Side-chain changes in a minibinder against a head decoration protein

A phenylalanine on a strand marked the site on our target, a head decoration protein from Bacillota. With the threonine and tyrosine that followed it, it offered the 73-residue minibinder both aromatic surface and hydrogen-bonding groups. Nothing here was measured; structures and outcomes alike were computed.

Target sequence: MPYVKAIEKFQRANFLASSKVQAFTYLVSDVGVTPDANGKKIVKAGTILPTNDATAVGILYTDVDVTNGPQPGSLIVEAYVLEARLHTAPEDAAKTALKEIKFR

Starting binder sequence: SNDDLDPNDRVSIKILERVLREQRQQLRDAIRQLREEGGRMSAERREWIRRLIRPMRGAIRETEAYLRMMRAQ

This is the structural model for those sequences.
């Protein structure tokens, strides 16, 4: 399986129901990201990427600061997810595309 | 995890090159897993891995395009 072993060291993802998580390296885009009050462009953990629709590939594991351009992040592709803890509700088409993510 | 990445990120060509290497290795690992373990997987698991290959290639192409742009500055 792609890149798993570093994920179990992170204790930031409160939307994960278990430690059984698989992710891969993804270049997180800065396109459409609005600066916050501090001028930072942050793609928040829990964001469905690339888009919350039928093109969905995964869920971002940790916040990624893209203020100065695209940056690497970990994109979750297999996990148990507590849907109510996501900052934005997954659309039905995204849930269908995310076949190895179980929403609870 | 590389928590020492430059937070103001004048993203260097070195960072993009590292990301690209990691993405390519992950793609190779997925393809190798299908080839070597496919007979021991469920049909659903095989299809899931196959479905990831196109997005992984797309992500690689995006990184390559951004690296080209950065090198042309």
């Amino acid at each position: 399986m792609p890149y798993v072993k570093a994920i179990e060291k992170f204790q930031r993802a409160n939307f994960l129901a278990s430690s059984k998580v698989q992710a891969f390296t993804y270049l997180v885009s800065d396109v459409g990201v609005t600066p916050d009050a501090n001028g930072k462009k942050i793609v928040k953990a829990g964001t469905i990427l690339p888009t919350n629709d039928a093109t969905a590939v995964g869920i971002l594991y940790t916040d990624v600061d893209v203020t100065n351009g695209p940056q690497p992040g970990s994109l979750i592709v297999e996990a148990y997810v507590l849907e109510a803890r996501l900052h934005t509700a997954p659309e039905d088409a995204a849930k269908t595309a995310l076949k190895e993510i179980k929403f609870r | 995890s590389n928590d020492d990445l430059d937070p103001n990120d004048r993203v260097s060509i070195k960072i993009l090159e590292r990301v690209l290497r990691e993405q390519r290795q992950q793609l190779r690992d997925a393809i190798r897993q299908l080839r070597e373990e496919g007979g021991r997987m469920s049909a659903e698991r095989r299809e899931w891995i196959r479905r990831l290959i196109r997005p992984m290639r797309g992500a690689i192409r995006e990184t390559e395009a951004y690296l080209r742009m950065m090198r042309a500055q």

The binder's first helix lay along that strand, with Q23 and Q26 against target T25. From its second helix, M56 met target F24, A59 met Y26, P55 met V57, and W48 and L52 rested on V77. Each design below was made from the best one so far, the parent, and compared with it.

1. The D9L variant seemed, in the prediction, to bind about as strongly as the parent. Neither aspartate nor leucine at this binder loop position kept a lasting contact with the target, so the new hydrophobic group had no evident partner. The change was not kept.

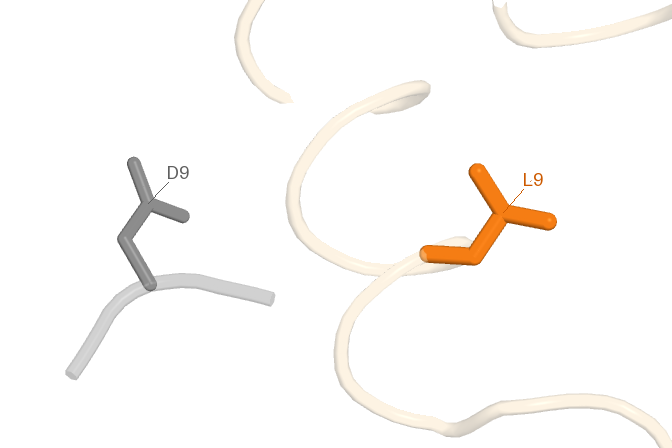
D9L, with the old side chain in gray and the new in orange; target residues, blue in the close-ups, are too distant to be drawn here. The close-ups each come from a single predicted structure, whose polar contacts are dashed; the text follows the consensus of the predictions, so the two can differ.

2. N8F was best thought of as neutral for predicted binding. The asparagine in the binder's loop had no regular partner, whereas phenylalanine leaned against target N68. A ring on a polar loop residue probably buried too little greasy surface to matter, and the parent stayed.

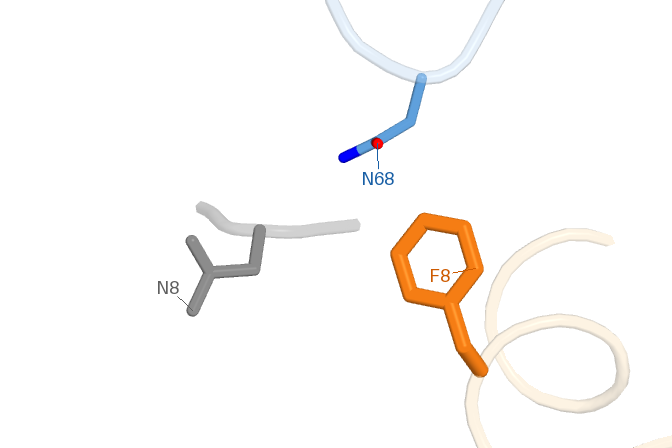
N8F in the binder, shown with target N68.

3. For R45K, the verdict on predicted binding was no movement. On the binder's second helix, arginine had only grazed target Q22 and E100. Lysine kept the positive charge and formed a salt bridge with target E78 as the pose shifted. This was apparently an even trade, and arginine was retained.

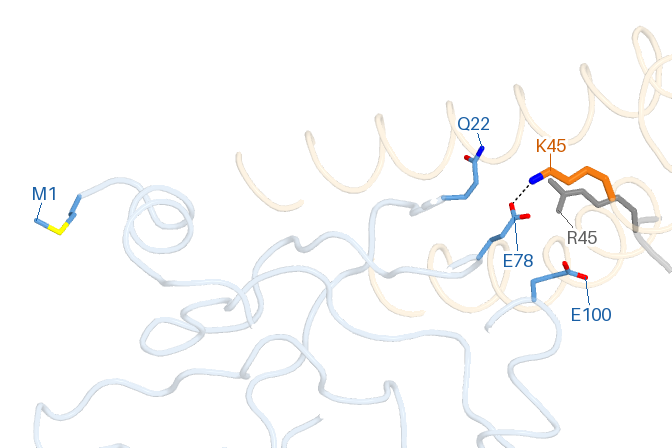
R45K with target M1, Q22, E78 and E100.

4. Q23S appeared to bind less strongly than the parent in the model. Glutamine on the first helix had rested against target T25, and with serine the binder could not be placed reliably. Serine may have been too short to reach the strand, and it also favors helices less. It was dropped.

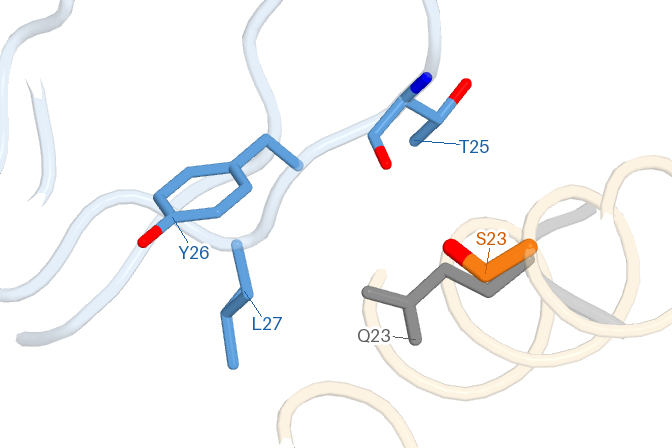
Q23S with target T25, Y26 and L27.

5. R45V amounted to a downgrade in predicted binding and was set aside. The parent's arginine lightly touched target Q22 and E100, but the variant gave no trustworthy pose for comparison. Valine removed both reach and positive charge near acidic target residues, a plausible cost given that lysine had been tolerated.

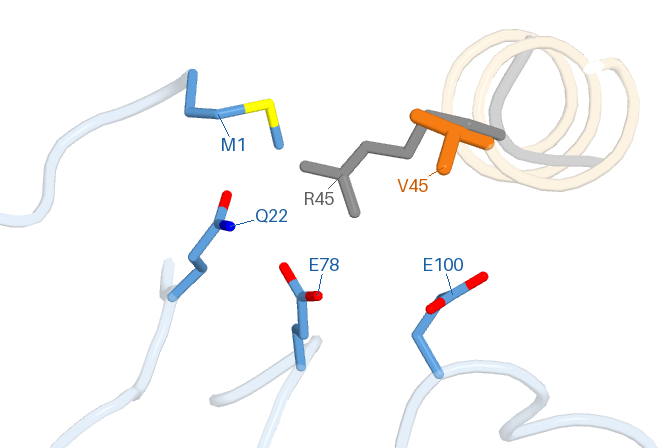
R45V with target M1, Q22, E78 and E100.

6. With Q26L, predicted binding went down. This first-helix glutamine had contacted target P2, F24 and T25, hydrogen-bonding to both the backbone and side chain of T25. Leucine has similar bulk but cannot make those bonds, which probably explained the loss, although its pose was uncertain. Glutamine stayed.

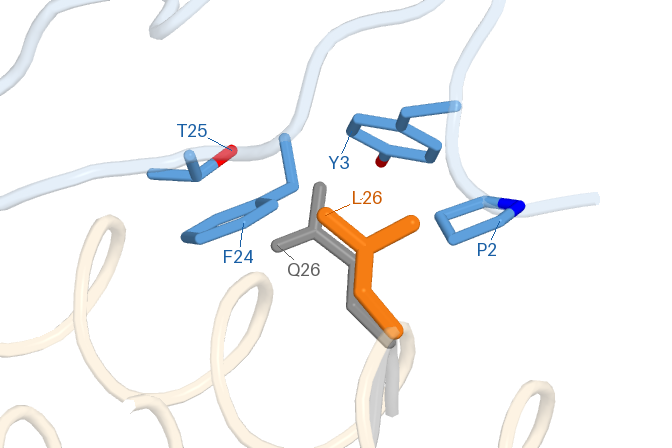
Q26L with target P2, Y3, F24 and T25.

7. P7R looked about equal to the parent in computed binding. Neither proline nor arginine in this part of the binder's loop engaged the target consistently. Freeing the backbone and adding a charge brought no apparent benefit, so the change was left behind.

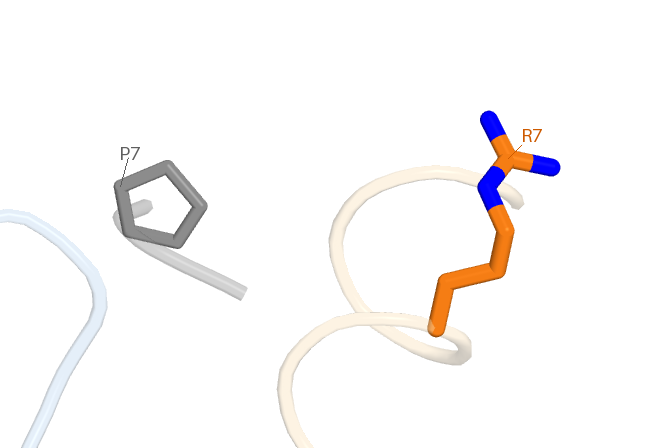
P7R, with no target residue near enough to be drawn.

8. R45I counted as a step backward for predicted binding and was discarded. Arginine's glancing contacts with target Q22 and E100 gave way to an unresolved pose. Isoleucine, like valine, is uncharged and beta-branched, so the position seemed to prefer a long, basic side chain, whether for its charge or its fit in a helix.

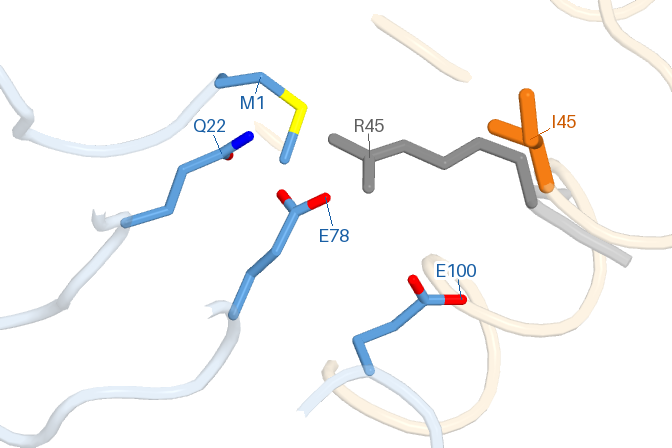
R45I with target M1, Q22, E78 and E100.

9. For T63W, the direction of predicted binding was downward. Threonine on the second helix had just brushed target L27, and the tryptophan variant found no dependable placement. The indole may have been too large for the available space. The parent was unchanged.

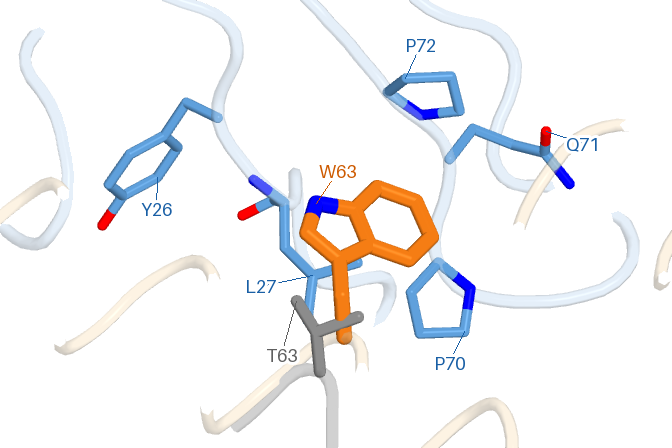
T63W with target Y26, L27, P70, Q71 and P72.

10. V11M seemed to match the parent in modelled affinity. Valine in the binder's loop had skimmed target Q71, while methionine held no stable contact. The pose moved and binder Y66 picked up target L27, but the rearrangement gave no net advantage, and valine was kept.

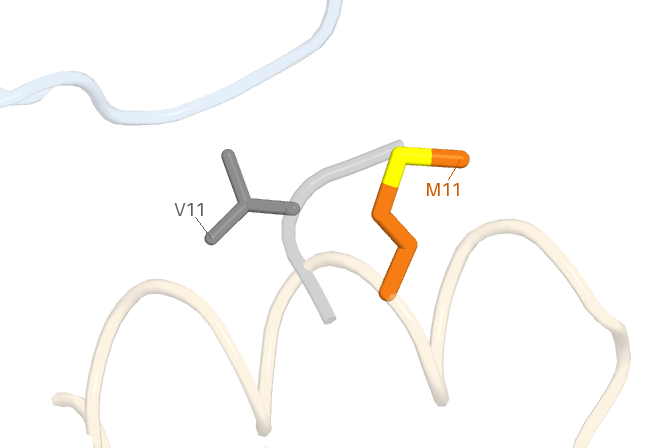
V11M, with no target residue within drawing distance.

11. L5Q was a large upgrade in predicted binding, and this design became the parent. Neither leucine nor glutamine at this loop position held on to the target. The gains lay on the first helix, where binder I15 now met target P72 and binder E22 hydrogen-bonded to target T25. A polar residue may have let the loop and helix settle differently, but no direct contact explained the effect.

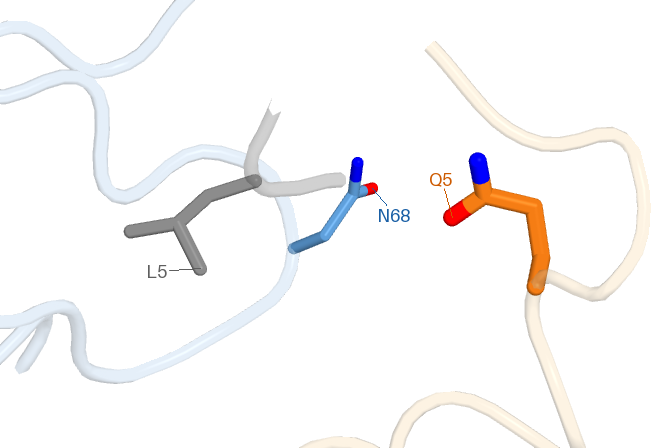
L5Q in the binder, shown with target N68.

12. With K14R, computed binding fell below that of the new parent. Neither lysine nor arginine at this first-helix position had a persistent target partner, and the charge was the same. The pose shifted, but the contacts did not account for the loss. Lysine stayed.

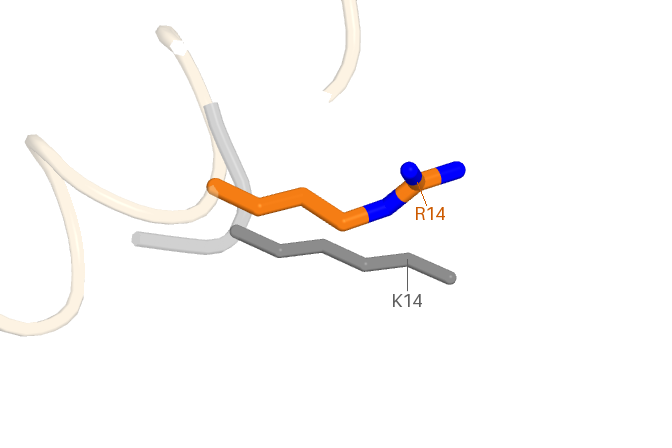
K14R, with no target residue close enough to appear.

13. Q26V appeared to bind far less strongly than the parent in the prediction and was rejected. Glutamine had still been lying against target F24 and T25 and hydrogen-bonding to the latter; with valine, no convincing pose emerged. Both nonpolar replacements had now fared worse, suggesting that the amide's bonds to the strand mattered.

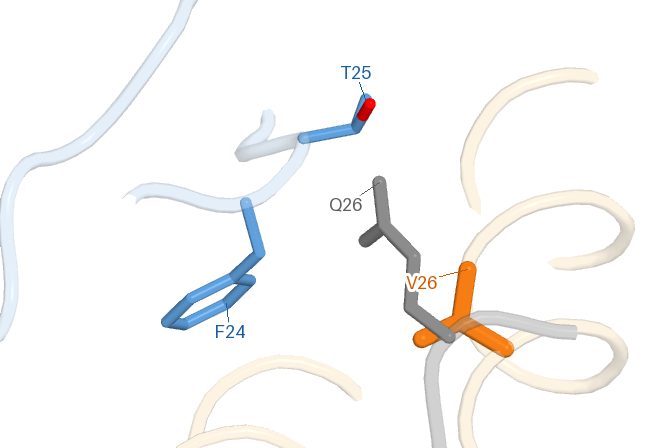
Q26V with target F24 and T25.

14. D9G ranked as an upgrade in predicted binding and was carried forward with L5Q. Where aspartate had lacked a steady partner, glycine made a backbone hydrogen bond to target Q71, and binder V19 gained contact with target T25. Leucine here had been neutral, albeit in an earlier parent, so glycine's backbone freedom seemed a likelier cause than removal of the charge.

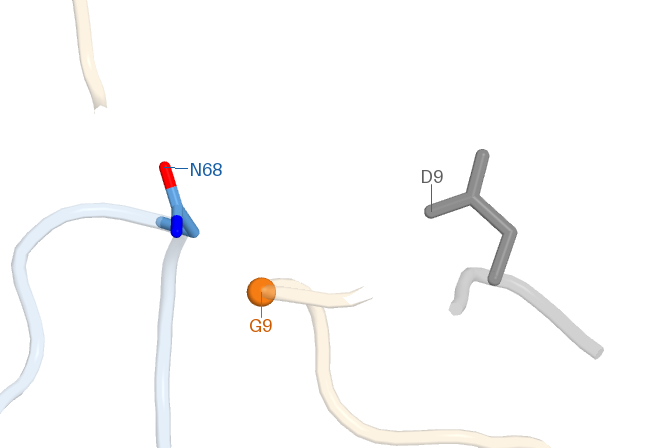
D9G in the binder, shown with target N68.

15. For Q5L, predicted binding moved downward, so glutamine was retained. Restoring the original loop leucine neither made nor broke a lasting target contact at that position. The result agreed with design 11 and showed that the preference for glutamine persisted alongside G9, though its cause remained unclear.

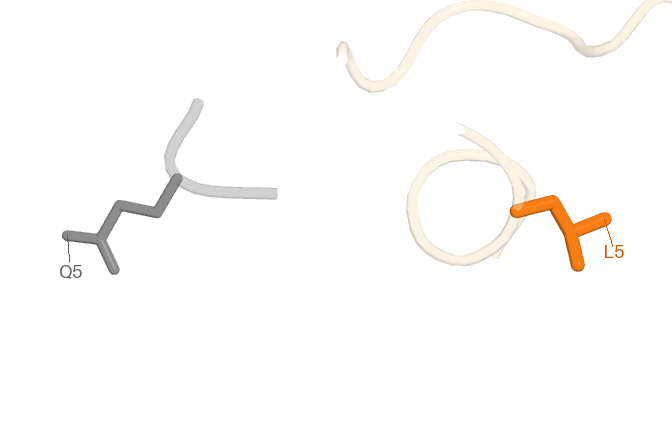
Q5L, with no target residue near enough to be shown.

16. P55F seemed, in the model, to bind far more strongly than the parent, and it was kept. Proline on the second helix had touched only target V57. Phenylalanine preserved that contact and reached target F24, Y26, P50 and L75. Elsewhere, binder Q23 met target F24, binder R45 formed a salt bridge with target E100, and target K99 lay against binder W48 instead of R51. The ring probably filled a hydrophobic hollow, and removing proline may also have steadied the helix; this change could not separate the two effects.

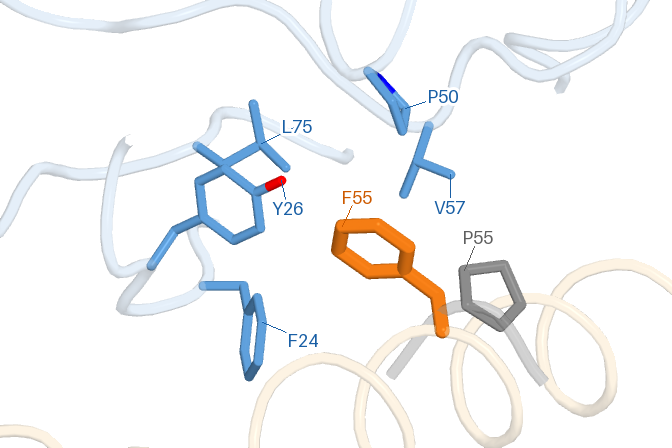
P55F with target F24, Y26, P50, V57 and L75.

The best design overall was L5Q + D9G + P55F. It was predicted to bind far better than the start, and its interface was modelled with confidence.

Final binder sequence: SNDDQDPNGRVSIKILERVLREQRQQLRDAIRQLREEGGRMSAERREWIRRLIRFMRGAIRETEAYLRMMRAQ

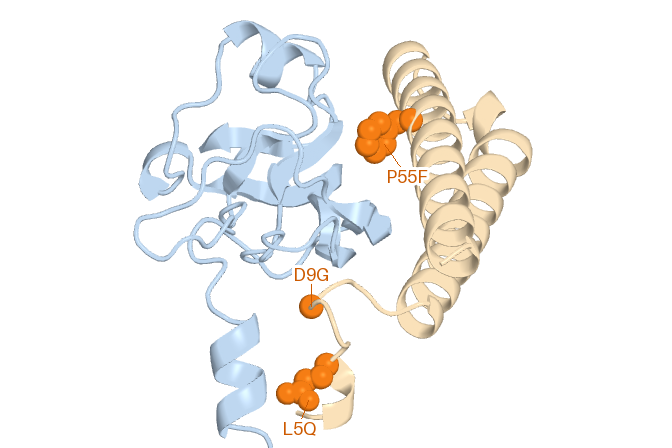
The whole final complex, with the target in pale blue, the binder in pale orange and the changes L5Q + D9G + P55F as orange spheres.

Taken together, the predictions favored a binder that combined hydrophobic packing around target F24 with polar bonds to T25. On the second helix, that meant an aromatic ring at binder position 55, supported by the nonpolar W48, L52, M56, A59 and Y66, although those positions were never varied. On the first helix, it meant glutamines at 23 and 26, both long enough to hydrogen-bond to the backbone of target T25 in the final model, with binder E22 also bonding to that threonine.

Around this core, the predictions favored a long, basic residue at binder position 45, where arginine ended up bridging target E78 and E100. In the binder's loop they favored glutamine at 5 and glycine at 9, whose benefits seemed to come through conformation and backbone bonding. The changes to avoid were nonpolar residues at 26, beta-branched hydrophobics at 45, a short serine at 23, a bulky tryptophan at 63 and, for reasons the contacts did not reveal, arginine at 14.